Scientist: This site on an HTH merR-type domain-containing protein from Gammaproteobacteria mixes charged side chains, exposed backbone and greasy helical patches. How does a nanobody satisfy them together?

The target is: MTHVYRIGEVAARTGCSPESIRHYEKLGLLPPPQRGEQGYRHYDQAALERISFIRHGRNLGLDLHSIQELLALSDHPDTDCSSADDIASRHLAHLEARIAKLQALADELRQVVHQCRGGQSRRLPNHPNAV

The starting nanobody is: QVKLQQSGGGLVQPGGSLRLSCAASESISGFNSMGWYRQAPGNQRELVATINSDGSTDYADSVKGRFTISRDNAKNTVYLQMNNLEPGDTAVYYCNLLMGSGFLTLKDYWGQGTQVTVSS

Predicted complex (target, then binder):
Amino acid sequence: MTHVYRIGEVAARTGCSPESIRHYEKLGLLPPPQRGEQGYRHYDQAALERISFIRHGRNLGLDLHSIQELLALSDHPDTDCSSADDIASRHLAHLEARIAKLQALADELRQVVHQCRGGQSRRLPNHPNAV
Amino acid sequence: QVKLQQSGGGLVQPGGSLRLSCAASESISGFNSMGWYRQAPGNQRELVATINSDGSTDYADSVKGRFTISRDNAKNTVYLQMNNLEPGDTAVYYCNLLMGSGFLTLKDYWGQGTQVTVSS
Repeated sequence: MTHVYRIGEVAARTGCSPESIRHYEKLGLLPPPQRGEQGYRHYDQAALERISFIRHGRNLGLDLHSIQELLALSDHPDTDCSSADDIASRHLAHLEARIAKLQALADELRQVVHQCRGGQSRRLPNHPNAV
Repeated sequence: QVKLQQSGGGLVQPGGSLRLSCAASESISGFNSMGWYRQAPGNQRELVATINSDGSTDYADSVKGRFTISRDNAKNTVYLQMNNLEPGDTAVYYCNLLMGSGFLTLKDYWGQGTQVTVSS
């Protein structure tokens, strides 16, 4: 049985305001909304998933063009492998670079937290195997 | 997989307060939302409050100003503070976690339910 959501529940569960959802519809990132008996927008699970993906991609710093490209991979699984590989490879490379930067920052913060805790010794790096 | 353990609830007089808790069994990095639904006898389950990964919140109109959802990230726990309770708030309250499970897939996880009874 297909569950049907109204815009209020979709907004609440995705963190996208109704205004943002309508904006994405206008930009073509979402299909035109289905409407129920009283003209209210209806959303299914696929719409909820798509809206959530857009929200999280934006939170990760992807621009809307990048989000559109990634959604196109899902929308057109019959796309020739060369085009799909190029799109996916570019985004993978960018994501890996961002992960590396975030890991480096996390490592720095971890050292600060470790150093600030009472009763803990900071182990200094050394080069004993300059031996 | 992820298990949601609920606590709190019980019997309270009108105008009283209760606090519900819902703890996830493991880190829930990448979750979309956590929240609370409620179901009174003979009714469908309804959304009460949500908190999203960025901290934004949303409430059903019937509970705005009386209920507050909050999250403790260190404990992977969401709370519902319920003030000025009314007999119409009597229901089983269910914790919900909406979490990504693939490229474009989401999965719901539900707690076991907690009875809240507001009796005059």

Colleague: We can compare changes against the baseline, the best design so far. All structures and binding outcomes here are computed predictions, not observations. Numbering runs sequentially along each chain, without an antibody scheme.

Scientist: The first trial makes p.Asn52Ser and p.Leu106Phe in the binder. Asn52, in CDR2, hydrogen-bonds to the target's Ala12 backbone and touches Gly15. Leu106, in CDR3, lies against target Leu48, Glu49 and Ser52. What happens?

Colleague: The pair ranks worse. No reliable binding geometry emerges, so contacts cannot explain why.

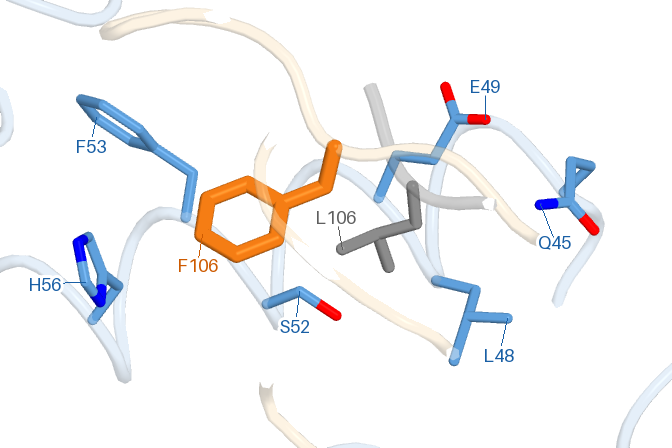
Binder p.Leu106Phe near target Leu48, Glu49 and Ser52, with the old side chain gray, the new orange and target residues blue. Here and below, any dashes link polar atoms that lie close in one sampled model; the description keeps to bonds found in a majority of the models.

Scientist: What about p.Asn52Leu, replacing that same hydrogen-bonding residue, with p.Asp58Lys, where the aspartate rests on target Ala12?

Colleague: Predicted binding is improved, and both enter the baseline. The leucine only grazes target Ala12 through Gly15, while the lysine still meets Ala12. These contacts neither explain the gain nor credit either change.

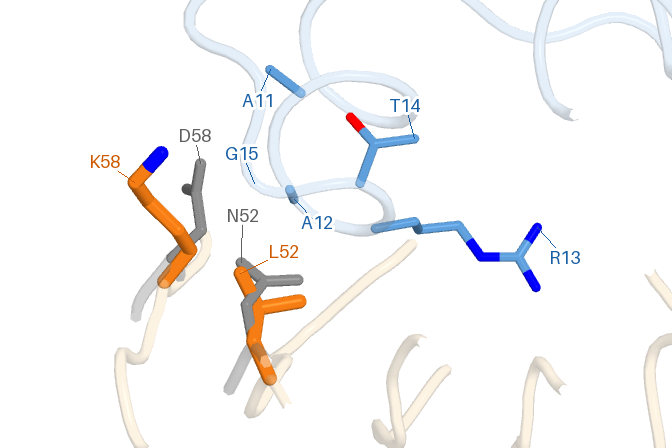
Changes p.Asn52Leu and p.Asp58Lys beside target Ala12 through Gly15.

Scientist: And p.Leu52His with p.Leu106Phe? Binder Leu52 makes only glancing contact, while Leu106 touches target Leu48 and Glu49 and bonds through its backbone to Gln45 and Glu49.

Colleague: This is expected to be a weaker binder. The histidine hydrogen-bonds to target backbone at Ala12 and Gly15, but the phenylalanine loses its backbone bonds and leaves target Leu48 for Phe53 and His56. The pose shifts, perhaps to accommodate that larger ring.

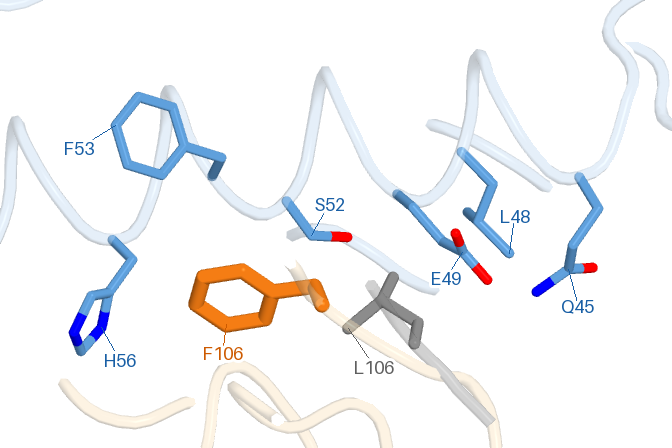
Change p.Leu106Phe near target Leu48, Phe53 and His56.

Scientist: Next come p.Gly100Arg and p.Leu104Met in CDR3. The glycine has no consistent partner, and the leucine touches target Phe53 and Leu71.

Colleague: Predicted binding is stronger, so both carry forward. The arginine hydrogen-bonds to target Ser52 and lies against His56, while the methionine adds target Arg50 and Ser74. Longer reach plausibly helps, even though binder Asp54 loses its salt bridge to target Arg55.

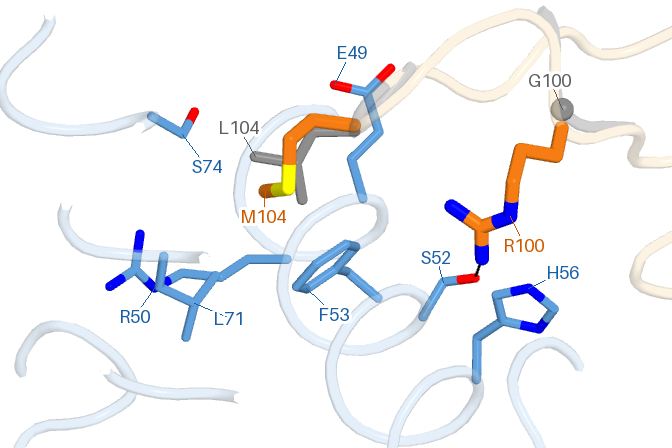
Changes p.Gly100Arg and p.Leu104Met near target Ser52, Phe53, His56 and Leu71.

Scientist: What does p.Leu106Met do alone, given the leucine's seat on target Leu48, Glu49 and Ser52?

Colleague: It is computed to be unfavorable. Methionine keeps target Glu49 and Ser52 but loses Leu48 and the bond to Gln45. Leucine's particular branched shape may fit better.

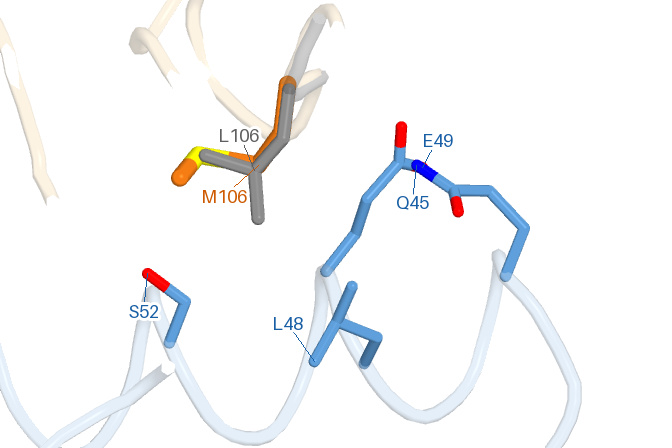
Change p.Leu106Met near target Gln45, Leu48, Glu49 and Ser52.

Scientist: Consider p.Leu98Trp with p.Met104Thr. The CDR3 leucine touches target Arg13, and the methionine spans target Arg50, Phe53, Leu71 and Ser74.

Colleague: Predicted binding is reduced. The tryptophan touches more surface, and the threonine hydrogen-bonds to target Ser74 but gives up Arg50 and Leu71. Binder Asn96 and Arg100 lose their hydrogen bonds, so the added bulk may disturb its neighbors.

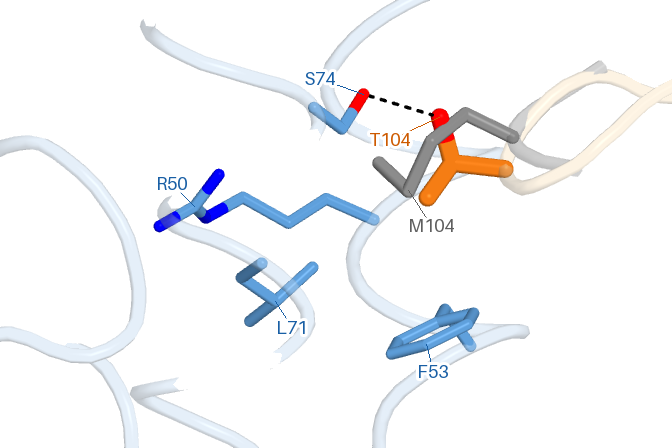
Change p.Met104Thr near target Arg50, Phe53, Leu71 and Ser74.

Scientist: How do p.Ser33Arg and p.Arg100Ile fare? The CDR1 serine bonds to the target's Arg13 backbone, and the outgoing arginine engages target Ser52 and His56.

Colleague: That design ranks far worse and has no dependable pose. Positive charge beside target Arg13 could hurt, as could isoleucine's nonpolar side chain, but both ideas are conjecture.

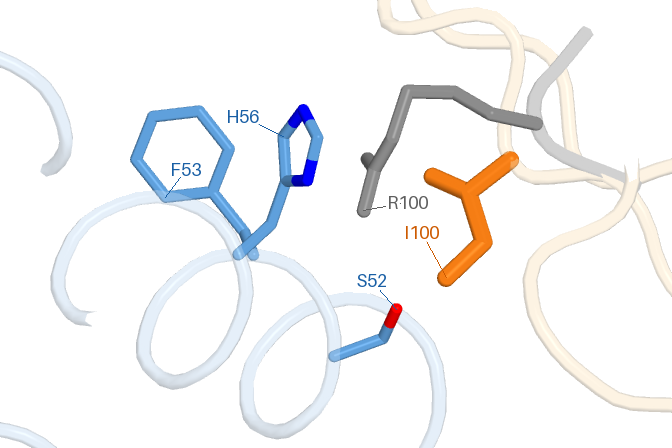
Change p.Arg100Ile, laid onto the earlier design's pose, near target Ser52, Phe53 and His56.

Scientist: Then p.Leu52Ile with p.Leu106Asn? Binder Leu52 now rests on target Thr14, and Leu106 still covers target Leu48, Glu49 and Ser52.

Colleague: Predicted binding is much weaker. The isoleucine moves to target Gly15. The asparagine hydrogen-bonds to target Ser52 but leaves Leu48, and binder Arg100 loses its own bond to that serine. A polar amide probably replaces hydrophobic packing poorly, though neither change is isolated.

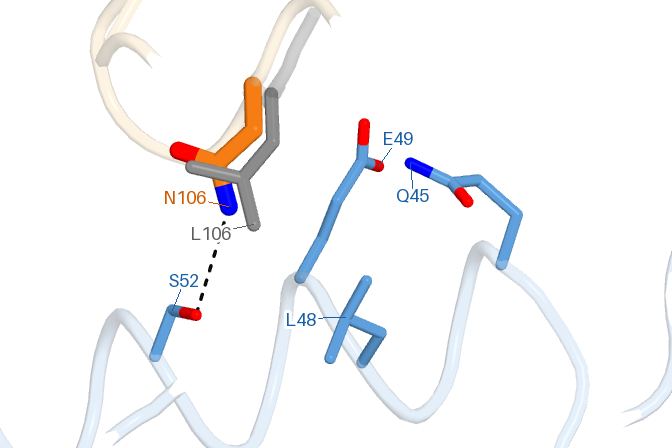
Change p.Leu106Asn near target Leu48, Glu49 and Ser52.

Scientist: What of p.Leu52Arg and p.Asp54Val? The leucine touches target Thr14, while the aspartate only brushes target Arg55.

Colleague: Together they are computed to be strongly unfavorable. The new arginine sits on target Gly15, close to Arg55, and the valine finds no lasting contact. Adding positive charge there while removing an acid likely causes repulsion.

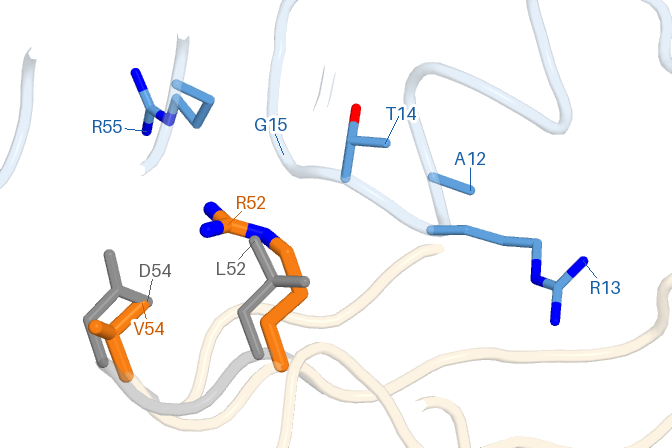
Changes p.Leu52Arg and p.Asp54Val near target Thr14, Gly15 and Arg55.

Scientist: Take p.Leu52Val with p.Arg100Leu, replacing the partners of target Thr14 and of target Ser52 and His56, respectively.

Colleague: It ranks worse. The valine shifts to target Gly15, and binder Leu100 holds nothing consistently. Losing arginine's reach may contribute.

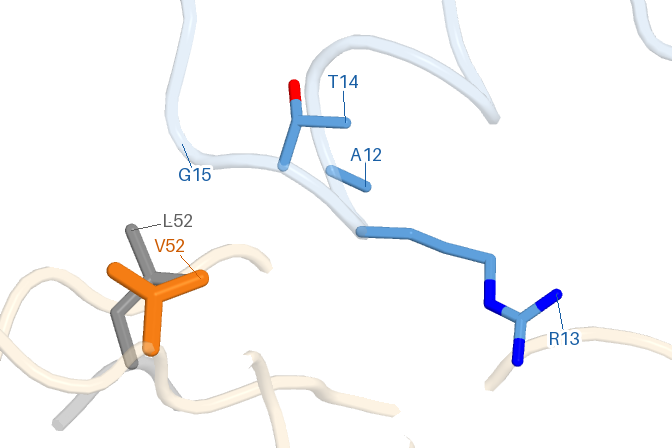
Change p.Leu52Val beside target Ala12 through Gly15.

Scientist: And the reversal p.Met104Leu, where methionine meets target Arg50, Phe53, Leu71 and Ser74?

Colleague: Predicted binding is essentially unchanged, and the baseline keeps methionine. Leucine retains those contacts except target Arg50. This suggests that binder Arg100 supplies the gain in their earlier pairing.

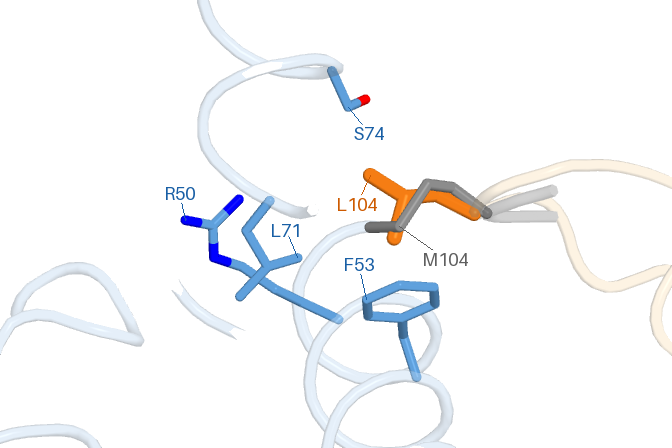
Change p.Met104Leu near target Arg50, Phe53, Leu71 and Ser74.

Scientist: In CDR1, p.Asn32Val replaces a residue that hydrogen-bonds to target Ser52 and the Arg13 backbone. What follows?

Colleague: It is expected to be a stronger binder and becomes the baseline. Valine merely skims target Arg13, Thr14 and Ser52, but binder Arg100 gains a bond to the target's Ser52 backbone. Removing a competing polar group may let the arginine settle better.

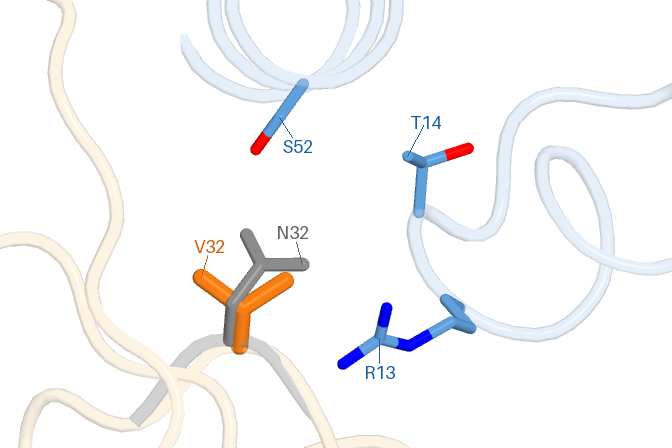
Change p.Asn32Val near target Arg13, Thr14 and Ser52.

Scientist: How about p.Arg100Leu alone? The arginine now bonds to both side chain and backbone of target Ser52 and leans on His56.

Colleague: Predicted binding is weaker. Leucine loses those bonds and scarcely reaches target His56, which supports the value of a long side chain with a hydrogen-bonding tip.

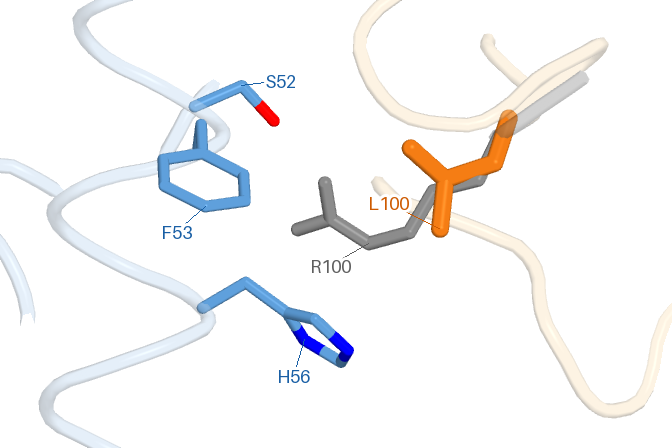
Change p.Arg100Leu near target Ser52, Phe53 and His56.

Scientist: And p.Asp54Asn, where the aspartate lightly touches target Arg55?

Colleague: It ranks about the same, so the baseline stands. Asparagine has no persistent contact, and the acid's charge appears dispensable here.

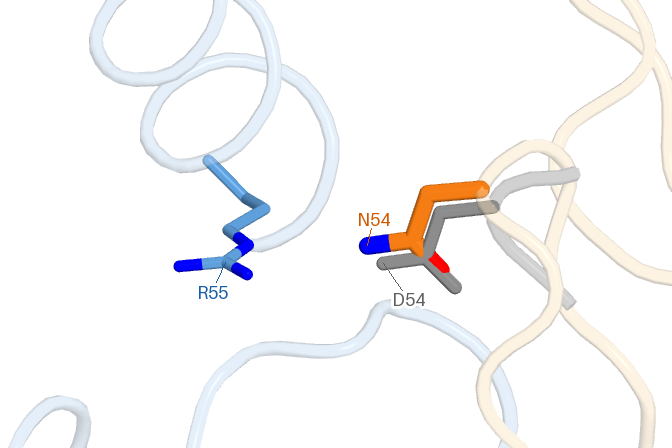
Change p.Asp54Asn near target Arg55.

Scientist: What comes of p.Met104Tyr with p.Thr105Gln? The methionine covers the patch around target Phe53, and the threonine just grazes target Glu49.

Colleague: Predicted binding is about level, and neither is kept. The tyrosine contacts target Phe53, Leu70 and Ser74 and bonds to the Leu70 backbone, while the glutamine rests on target Glu49. The patch seems to accept several large side chains.

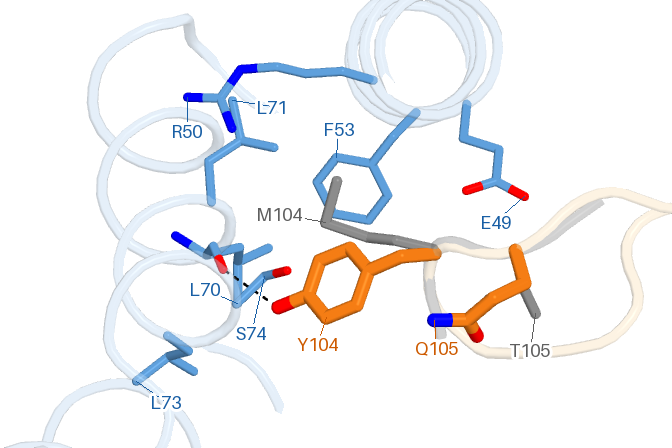
Changes p.Met104Tyr and p.Thr105Gln near target Glu49, Phe53, Leu70 and Ser74.

Scientist: What about p.Asp108Trp in CDR3, where the aspartate forms a salt bridge with target Arg13?

Colleague: The change is computed to be roughly neutral, so aspartate stays. Tryptophan lies against target Tyr5, Arg13 and Leu48 and hydrogen-bonds to Tyr5 and Gln45. Those gains may offset the lost charge pair.

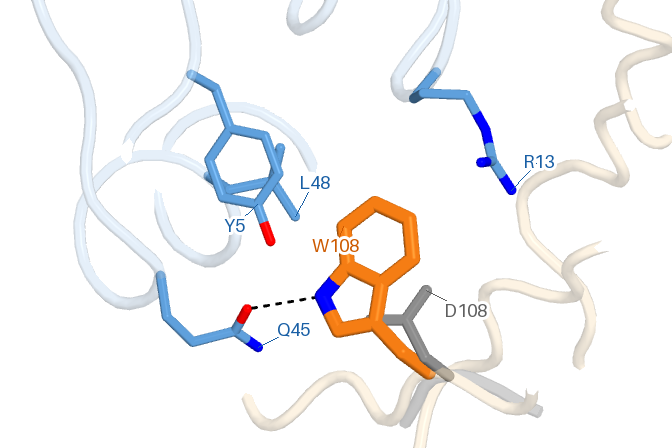
Change p.Asp108Trp near target Tyr5, Arg13, Gln45 and Leu48.

Scientist: And p.Ser33Thr with p.Leu106Ile? The serine holds target Arg13, and the leucine touches target Leu48, Glu49 and Ser52.

Colleague: Predicted binding is reduced. Both replacements keep those contacts, although binder Asn96 loses its bond to target Arg13. Branching next to the backbone may disturb the fit, but the contacts give no clear explanation.

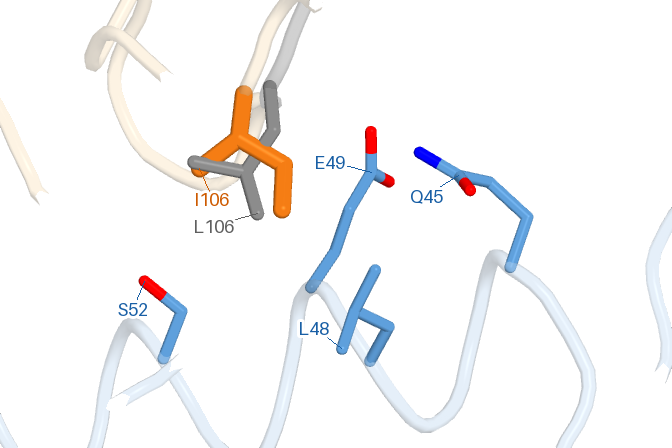
Change p.Leu106Ile near target Leu48, Glu49 and Ser52.

Scientist: Which design is best overall?

Colleague: The one carrying p.Asn32Val, p.Asn52Leu, p.Asp58Lys, p.Gly100Arg and p.Leu104Met. It ranks far better than the start, with moderate confidence in its predicted interface.

Its sequence is: QVKLQQSGGGLVQPGGSLRLSCAASESISGFVSMGWYRQAPGNQRELVATILSDGSTKYADSVKGRFTISRDNAKNTVYLQMNNLEPGDTAVYYCNLLMRSGFMTLKDYWGQGTQVTVSS

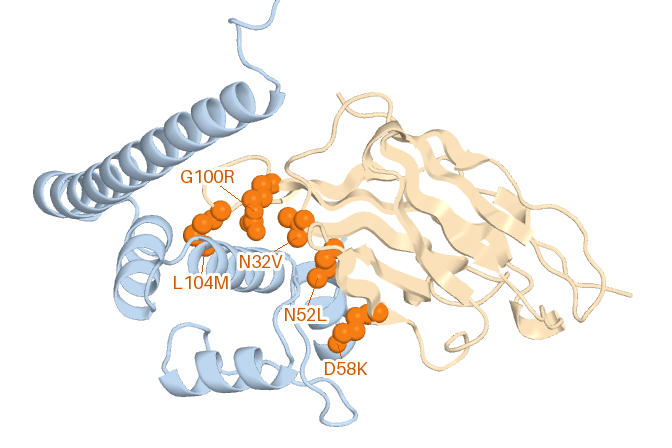
The final complex, with the target pale blue, the binder pale orange and side chains differing from the start as orange spheres.

Scientist: So what does this target want from a binder?

Colleague: The predictions favor surrounding target Arg13 with hydrogen-bonding partners at binder Ser33, Tyr37 and Asn96, hydrophobic Leu98, and either aspartate or tryptophan at 108. Binder Tyr37 and Leu47 meet target Glu9, while binder Thr50 and Lys58 meet target Ala12.

In CDR3, they favor arginine at 100 to reach target Ser52 and His56, leucine at 106 against target Leu48 and Glu49, and a sizable, largely hydrophobic residue at 104, joining binder Phe103 on target Phe53. Elsewhere on the binder, valine is preferred to asparagine at 32, and Leu52 with Lys58 is supported as a pair.

They disfavor leucine at binder position 100 and methionine at 106. Paired changes also caution against the other replacements tried at 106, and against arginine at binder positions 33 or 52, which lie near the target's own arginines.